# Reading an antibody interface on a bacterial Fido domain

The antibody Fv in this study covered a mostly helical surface of a bacterial Fido domain-containing protein. There, exposed isoleucine, leucine and tryptophan side chains lay among glutamates and a lysine, bordered by a short loop. All structures and binding outcomes described here came from computation, and none was measured.

Target sequence: MNWITIEELILIHEWVIKETGGVHGITNPGGLESALTRPFTTFKGQGLFPDLWSKVAALIHSLVSFHPFADGNKRTALVAADVWSVAFLQGQKGACPL

Starting Fv: VH: QVQLVQSGAEVKKPGSSVKVSCKASGYIFSFYYTHWVRQAPGQGLEWIGYINPYNGYTEYNQNFKDKATITADESTNTAYMELSSLRSEDTAFYFCARLLFLRAYWGQGTTVTVSS VL: DIQLTQSPSSLSASVGDRVTMSCKSSQSVLYYPLRIDLIAWYQQKPGKAPKLLIYWASDLQSGVPSRFSGSGSGTDFTLTISSLQPEDIATYYCHQLLRGYTFGGGTKLEIK

Here is the predicted structure of the unmutated complex.
């Protein structure tokens, strides 16, 4: 499954700020890493977010809650979720870049 | 300030190897690919490959797959490129770079000279 | 692999002229989810690292004079200098960032 890399998420954020305004920058880098890894969290060998929708929801919630960017976290979360949904629906290989 | 500082010039004999370093500062090293680019005397820019320092993933230009090995050390914020089985045609200027779209940052370059 | 073909390979023009140069890719460089073309233009002067002028095909980098512009989409891209200045003597490279990060062969610009 192809998942958004850290560099792709930064691309999306830069695009969001360019198109809609706001301040560039990463203010919580640990939150950025956590937002990308959290959808693939397991407990006792089972995924906590087993399907596409739950993974997308976890990503959105993490980006909004952890506030990894200086600005545009909600806008970035929505665009990233859309980008990931398109990549999943068009077929995929590879693992999360975790 | 984002900065990429490369190791000094190297003079090597044919058949040997060389390892060029690229130390990053002013940004979160693991979040961005580090690229290597060659420029032979009087020639254009050639992309060699990159490393994703977060997970160690590399991708190479097909022409350099048997020539270059790119590694990274997150603890020192340093990327490396090793060139093996050096030949005279490997004489060139070698850059490391961060090539993310809105801002590009380049190292100062390292001359590698291969001569008898 | 995505190949980039630049033309012409060299170009000579007078100060004040409008200058154009071409970059053609062997396949699309569109990053479909955001509908942006992942093409950049670099200026390189002798002995210097390349300097980013244009990103996403048409967006001007901060600090780059407004006489520089980029246009095109899909596979055909153009760099334009609206009024050539003496300091614009350089080699210009297009660069794609979608897959394989290749450079074009360059266009060497000289002033008559």
């Amino acid at each position: 499954m192809n998942w958004i890399t850290i560099e792709e998420l930064i691309l999306i954020h830069e695009w969001v700020i360019k198109e809609t305004g706001g301040v560039h920058g990463i203010t919580n880098p640990g939150g950025l890493e956590s937002a990308l890894t959290r959808p693939f969290t397991t407990f006792k060998g089972q995924g906590l977010f087993p399907d596409l929708w739950s993974k997308v929801a976890a990503l959105i919630h993490s980006l909004v809650s952890f506030h990894p960017f200086a600005d545009g976290n909600k806008r970035t979360a929505l665009v990233a979720a859309d980008v990931w949904s398109v990549a999943f629906l068009q077929g995929q290989k590879g693992a999360c870049p975790l | 300030q984002v900065q990429l500082v490369q190791s000094g010039a190297e003079v090597k004999k044919p058949g040997s190897s060389v390892k060029v370093s690229c130390k990053a500062s002013g940004y979160i090293f693991s979040f961005y690919y580090t690229h290597w680019v060659r420029q032979a005397p009087g020639q254009g820019l050639e992309w060699i490959g990159y490393i994703n320092p977060y997970n160690g993933y590399t991708e190479y230009n097909q022409n350099f797959k048997d020539k270059a090995t790119i590694t990274a050390d997150e603890s020192t914020n340093t990327a490396y490129m090793e060139l093996s089985s050096l030949r005279s045609e490997d004489t060139a200027f070698y850059f490391c770079a961060r090539l993310l779209f809105l801002r590009a940052y380049w190292g100062q370059g390292t001359t590698v000279t291969v001569s008898s | 692999d995505i190949q980039l073909t630049q033309s012409p390979s060299s170009l000579s023009a007078s100060v004040g002229d409008r200058v154009t140069m071409s970059c053609k890719s062997s396949q699309s460089v569109l990053y479909y989810p955001l509908r942006i073309d992942l093409i950049a233009w670099y200026q390189q002067k002798p002995g210097k690292a390349p300097k980013l002028l244009i990103y996403w095909a048409s967006d001007l980098q901060s600090g780059v004079p407004s006489r520089f512009s980029g246009s095109g989409s899909g596979t055909d891209f153009t760099l334009t200098i609206s009024s050539l200045q003496p300091e614009d003597i350089a080699t210009y490279y297009c660069h794609q960032l979608l897959r394989g990060y290749t450079f074009g062969g360059g266009t060497k610009l000289e002033i008559k």

Binder residues are marked HC (heavy chain) or LC (light chain) and numbered sequentially along each chain, without an antibody numbering scheme. Initially, the HC loops covered the target around Ile6, Glu7, Ile10 and Pro29, while the LC gathered around target Trp15 and Lys18. Each variant was compared with the parent sequence, meaning the best design up to that point.

## 1. HC I28Q

HC Ile28, in CDR-H1, rested against target Pro29. Swapping it for glutamine was predicted to destabilize the complex, and the swap was dropped. Glutamine found no lasting partner, and HC Phe31 and HC Tyr54 lost some packing. A nonpolar side chain probably suited the proline ring better.

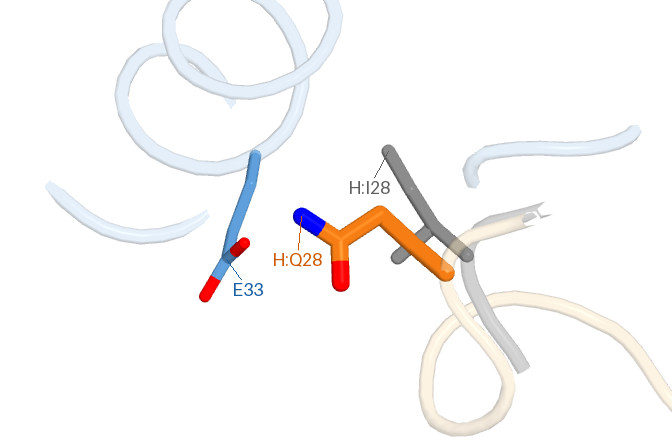
HC I28Q near target Glu33, with the old binder laid onto the new pose and the old side chain gray, the new one orange and target residues blue. In every panel, a dashed line is a polar contact in that particular model; the discussion ignores those that don't recur across predictions.

## 2. HC Y54F and LC Y55H

HC Tyr54 in CDR-H2 touched target Ile6 and Glu33, while the framework residue LC Tyr55 lay against target Lys18. Predicted affinity decreased, so the parent sequence stayed. HC Phe54 kept both contacts and added target Thr37, but LC His55 only grazed the lysine, and HC Phe31 left target Ile10. Either swap could have been responsible.

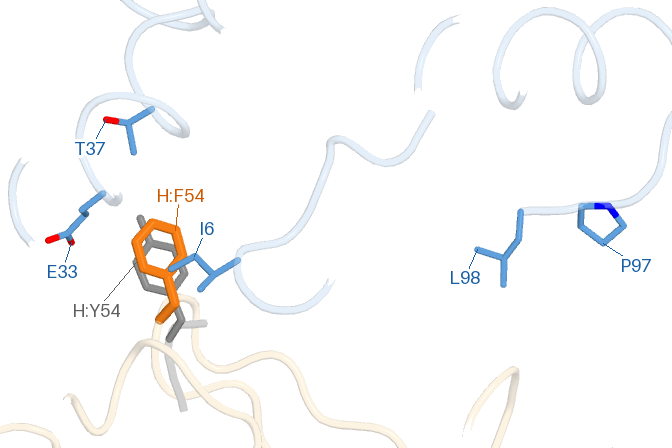
HC Y54F with target Ile6, Glu33, Thr37, Pro97 and Leu98.

## 3. HC N52D

HC Asn52, in CDR-H2, had no persistent contact with the target. Aspartate left predicted affinity about the same and was not adopted. It also stayed clear of the target, so its negative charge presumably had little to act on.

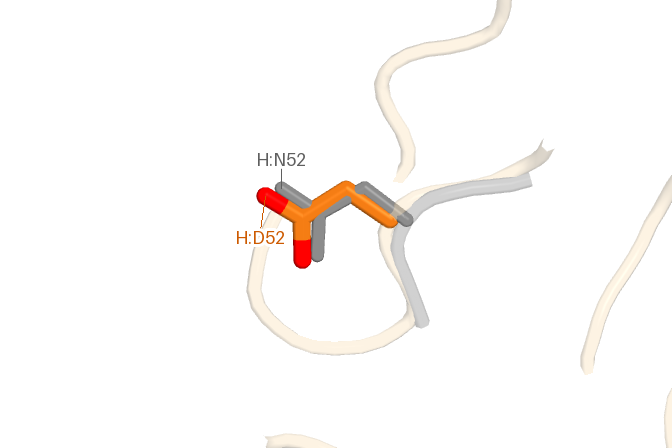
HC N52D, with no target residue near enough to draw.

## 4. LC L34Y

LC Leu34, in CDR-L1, nestled against target Ile12 and Trp15. The calculation strongly disfavored tyrosine here, and leucine stayed. The variant could not be placed reliably on the target. A large, rigid ring with a polar tip may have fitted this hydrophobic spot poorly.

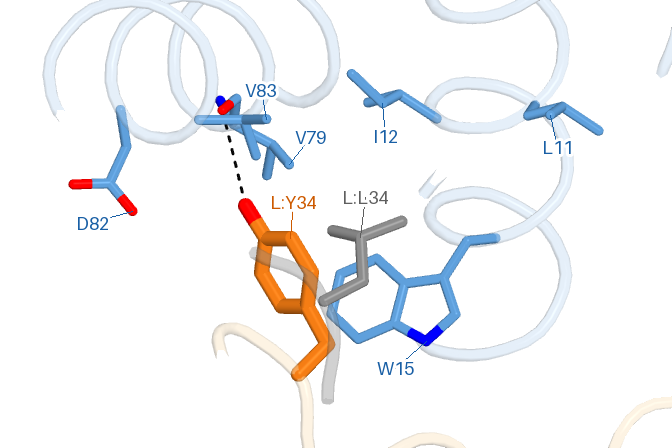
LC L34Y among target Leu11, Ile12, Trp15, Val79, Asp82 and Val83.

## 5. HC Y32M

HC Tyr32, in CDR-H1, leaned on target Ile10. With methionine, predicted affinity decreased sharply, and the variant was discarded. No trustworthy pose emerged. One possibility is that the ring both covered the isoleucine and braced its own loop, which a flexible chain would do less well.

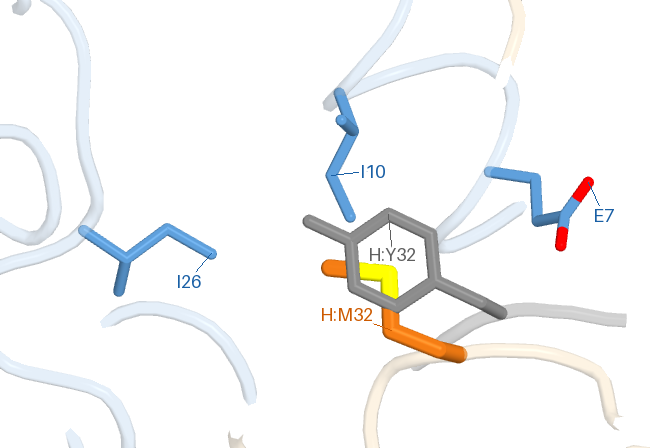
HC Y32M beside target Glu7, Ile10 and Ile26.

## 6. HC N55S

HC Asn55 sat in CDR-H2 without consistently touching the target. Serine was predicted to destabilize the complex greatly and was rejected. The variant's binding geometry was uncertain, and contacts did not explain the result. Asparagine often supports tight turns, so the loop's shape may have suffered.

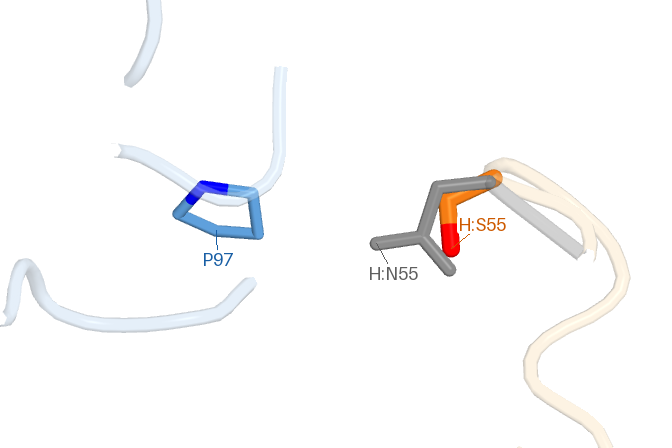
HC N55S near target Pro97, with the variant laid onto the earlier design's pose.

## 7. LC Y55Q

This swap put glutamine in place of the framework tyrosine that lay against target Lys18. The calculation showed no real preference, and the parent sequence was retained. LC Gln55 made no stable contact, and HC Leu100 slipped off target Glu7. The ring's contact with the lysine thus appeared dispensable. That cast some suspicion on HC Y54F in variant 2, although histidine and glutamine need not behave alike.

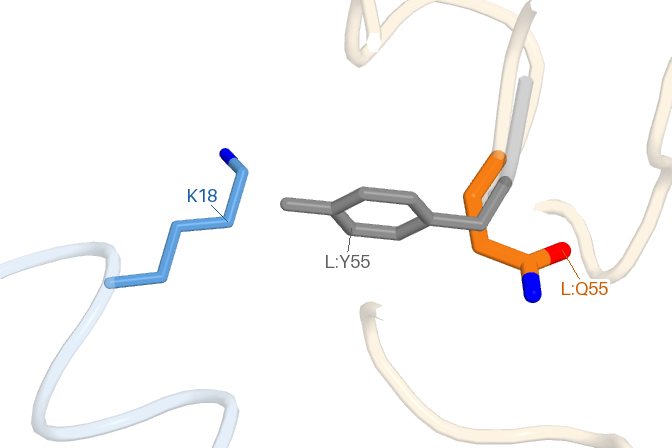
LC Y55Q next to target Lys18.

## 8. HC L100N

HC Leu100, in CDR-H3, contacted target Glu7 and Ile10. Predicted affinity hardly moved with asparagine, which was not kept. Both contacts vanished, as did the backbone hydrogen bond linking HC Tyr33 with target Glu7 and some packing by HC Phe31 and HC Tyr54. Why these losses cost so little was unclear, a reminder that a modelled contact need not be an important one.

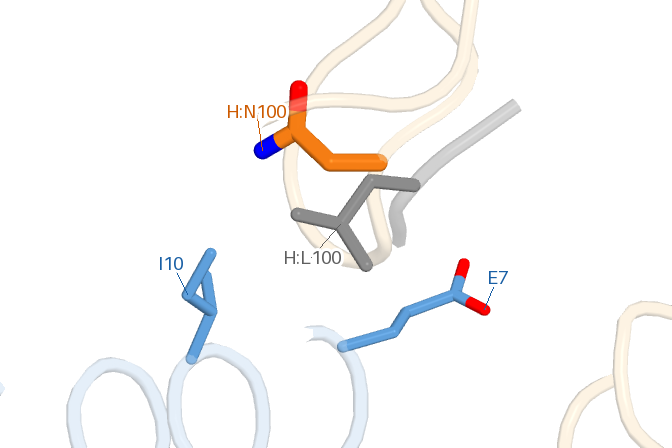
HC L100N with target Glu7 and Ile10.

## 9. HC L102R

HC Leu102, in CDR-H3, lay against target Glu14. Arginine was predicted to stabilize the complex, and this variant became the parent sequence.

HC Arg102 formed a salt bridge with the glutamate and reached target His24, adding a hydrogen bond and packing. Elsewhere, HC Tyr33 gained a hydrogen bond to target Thr5, HC Leu100 met target Leu11, and HC Arg103 met target Ile10, while LC Tyr31 left target Leu11. The gain probably came from giving an acidic residue a positive partner long enough to engage the neighboring loop too.

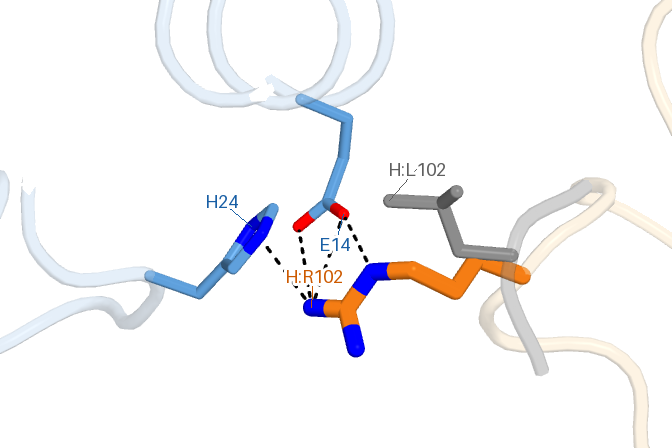
HC L102R with target Glu14 and His24.

## 10. HC R102L and LC Y31S

HC Arg102, the partner of target Glu14 and His24, reverted to leucine. Serine also replaced LC Tyr31 of CDR-L1, which now touched target Leu98. Predicted affinity was roughly unchanged, and the parent sequence stood.

HC Leu102 and LC Ser31 merely brushed target Glu14 and Leu98, respectively. HC Phe101 and HC Arg103 lost packing, while LC Leu34 picked up target Leu98. The reversion alone should have undone the earlier gain, so serine may have compensated, but it was never tested separately.

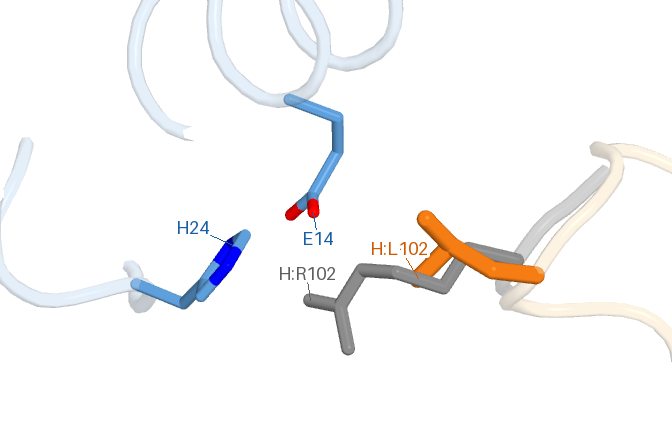
HC R102L beside target Glu14 and His24.

## 11. LC Y32G

LC Tyr32, in CDR-L1, covered target Val86. Glycine was neither favored nor disfavored by the calculation, and tyrosine remained. The contact disappeared with the side chain, suggesting that it had contributed little.

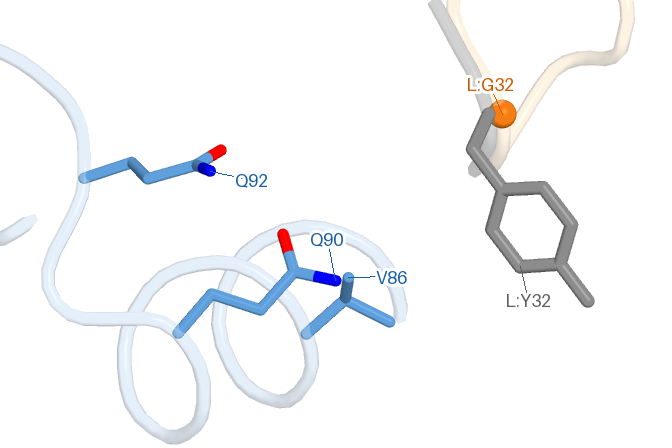
LC Y32G near target Val86, Gln90 and Gln92.

## 12. HC F31M

HC Phe31, in CDR-H1, sat among target Ile6, Ile10, Ile26, Pro29 and Leu32, and shared a backbone-to-backbone hydrogen bond with target Glu7. Methionine decreased predicted affinity and was set aside.

It kept most of the packing but lost target Ile10 and the hydrogen bond. HC Tyr33, HC Tyr54 and HC Leu100 also shed contacts, though LC Tyr31 gained a hydrogen bond to target Glu8. The broad ring likely filled this hydrophobic patch better and steadied its neighbors.

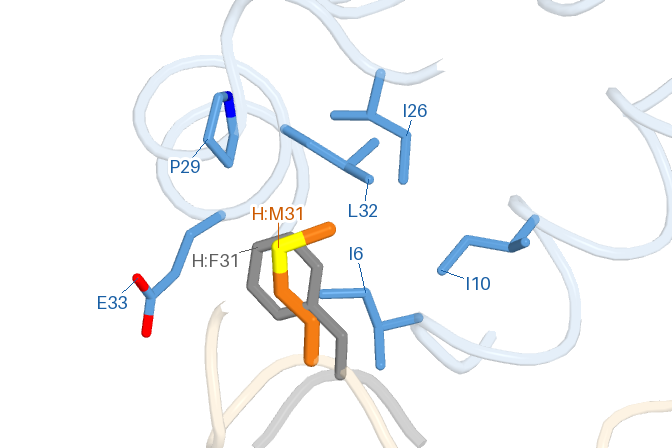
HC F31M among target Ile6, Ile10, Ile26, Pro29, Leu32 and Glu33.

## 13. LC L34M

In the current parent sequence, LC Leu34 touched target Trp15 and Val83. Methionine made little difference to predicted stability and was not carried forward. It spread across target Leu11, Ile12, Trp15 and Val79. Together with variant 4, this suggested that the site accepted an adaptable aliphatic chain more readily than a bulky ring.

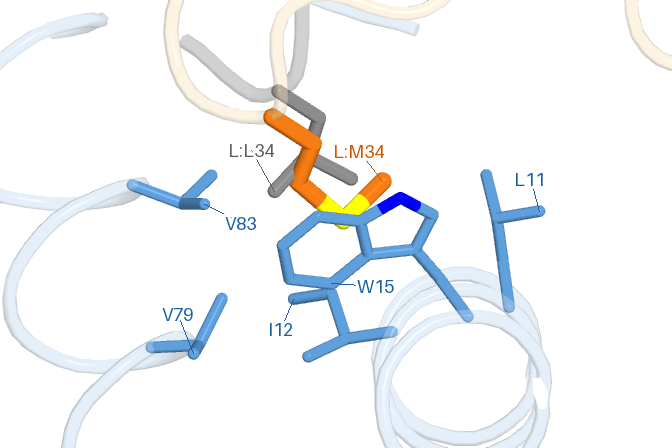
LC L34M with target Leu11, Ile12, Trp15, Val79 and Val83.

## 14. HC F101Y and LC L97K

HC Phe101 in CDR-H3 pressed on target Leu11, whereas LC Leu97 in CDR-L3 had no regular target partner. The pair was disfavored by the calculation and dropped.

HC Tyr101 still met target Leu11, and LC Lys97 remained unengaged. However, HC Tyr33, HC Leu100 and HC Arg102 lost contacts with target Thr5, Leu11 and His24, respectively. Added polarity at either position may have shifted the loops.

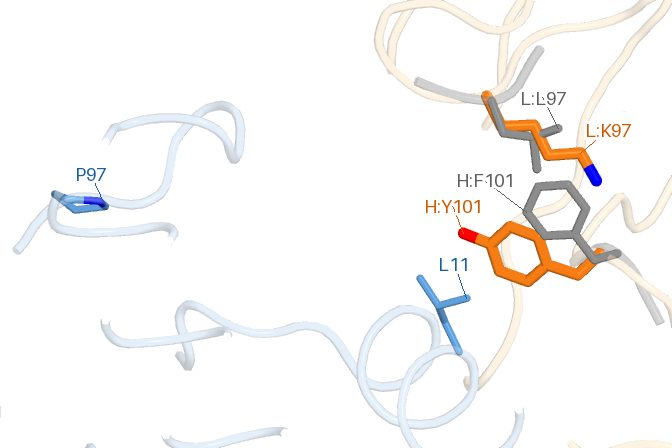
HC F101Y and LC L97K with target Leu11 and Pro97.

## 15. HC Y33W and LC L97F

HC Tyr33, in CDR-H1, hydrogen-bonded to target Thr5 and held target Glu7 through packing and a backbone hydrogen bond. LC Leu97 had no lasting target contact. Together, the swaps caused a large decrease in predicted affinity, and neither was kept.

HC Trp33 preserved the glutamate contacts but lost the threonine, and LC Phe97 skimmed target Leu98. HC Leu100 and HC Arg102 lost packing, although HC Phe101 and LC Tyr31 gained contacts. Extra bulk at either site might have displaced CDR-H3. Variant 14 also replaced LC Leu97, so that residue may have had a supporting role.

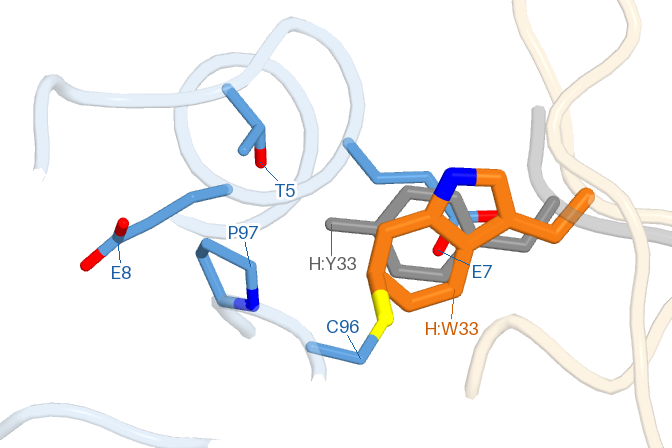
HC Y33W near target Thr5, Glu7, Glu8, Cys96 and Pro97.

## 16. HC R103S and LC W56Y

HC Arg103, in CDR-H3, lay against target Ile10 and Glu14, forming a salt bridge with the latter. LC Trp56, in CDR-L2, spanned target Leu11, Glu14, Trp15 and Lys18. The double swap was predicted to destabilize the complex severely and was rejected. No dependable pose was obtained. Losing a charge pair, shrinking a broad aromatic surface, or both could have caused the decline.

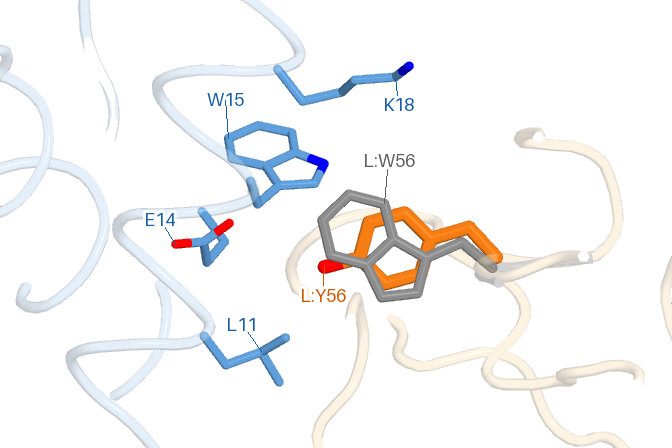
LC W56Y with target Leu11, Glu14, Trp15 and Lys18, the variant laid onto the earlier design's pose.

## 17. LC Y31H and LC P33R

Within CDR-L1, LC Tyr31 touched target Leu98 and LC Pro33 touched target Val83. Predicted affinity increased, and both swaps entered the parent sequence.

LC His31 contacted both of those target residues, while LC Arg33 kept the valine and formed a salt bridge with target Asp82. LC Tyr32 gained a hydrogen bond to the backbone of target Val83, and LC Leu34 gained a backbone hydrogen bond with target Trp15. The new charge pair and a loop freed from proline's constraint were plausible contributors, but neither swap could be credited alone.

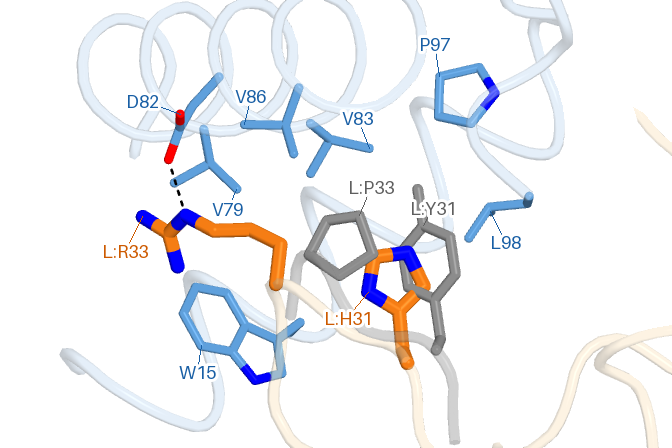
LC Y31H and LC P33R with nearby target residues including Trp15, Asp82, Val83 and Leu98.

## The resulting design

The best design carried HC L102R, LC Y31H and LC P33R. The calculation favored it by a wide margin over the start, and its interface was modelled with confidence.

Final Fv: VH: QVQLVQSGAEVKKPGSSVKVSCKASGYIFSFYYTHWVRQAPGQGLEWIGYINPYNGYTEYNQNFKDKATITADESTNTAYMELSSLRSEDTAFYFCARLLFRRAYWGQGTTVTVSS VL: DIQLTQSPSSLSASVGDRVTMSCKSSQSVLHYRLRIDLIAWYQQKPGKAPKLLIYWASDLQSGVPSRFSGSGSGTDFTLTISSLQPEDIATYYCHQLLRGYTFGGGTKLEIK

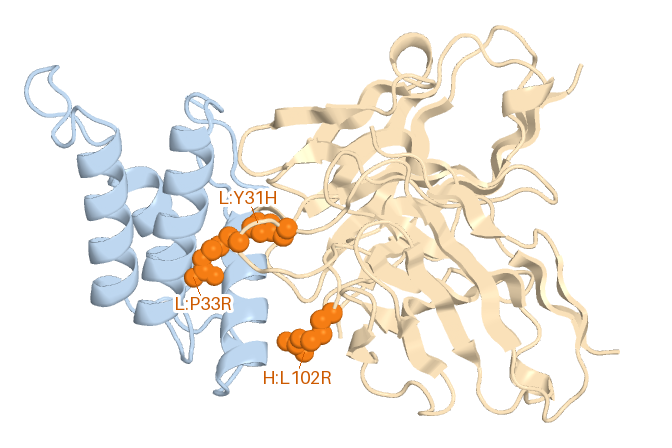
The whole final complex, with the target pale blue, the binder pale orange and side chains that differ from the start as orange spheres.

## What this target wants from a binder

The predictions favored a nonpolar core with well-placed positive charges. Aromatic side chains carried much of the modelled interface: HC Phe31 in the patch around target Ile6 and Ile26, HC Tyr32 on target Ile10, HC Tyr33 at target Thr5 and Glu7, and LC Trp56 across target Leu11 and Trp15. Aliphatic residues suited HC position 28, beside target Pro29, and LC position 34, beside target Trp15. Both improvements included an arginine facing a target carboxylate, HC Arg102 at target Glu14 and LC Arg33 at target Asp82.

The calculation disfavored methionine at HC positions 31 and 32, glutamine at HC position 28, tyrosine at LC position 34, and serine at HC position 55 despite that site's lack of target contact. Paired swaps also argued for caution with HC Tyr33, HC Tyr54, HC Phe101, HC Arg103, LC Trp56 and LC Leu97, without isolating a cause. Single swaps at HC positions 52 and 100 and LC positions 32 and 55 were tolerated but brought no predicted gain.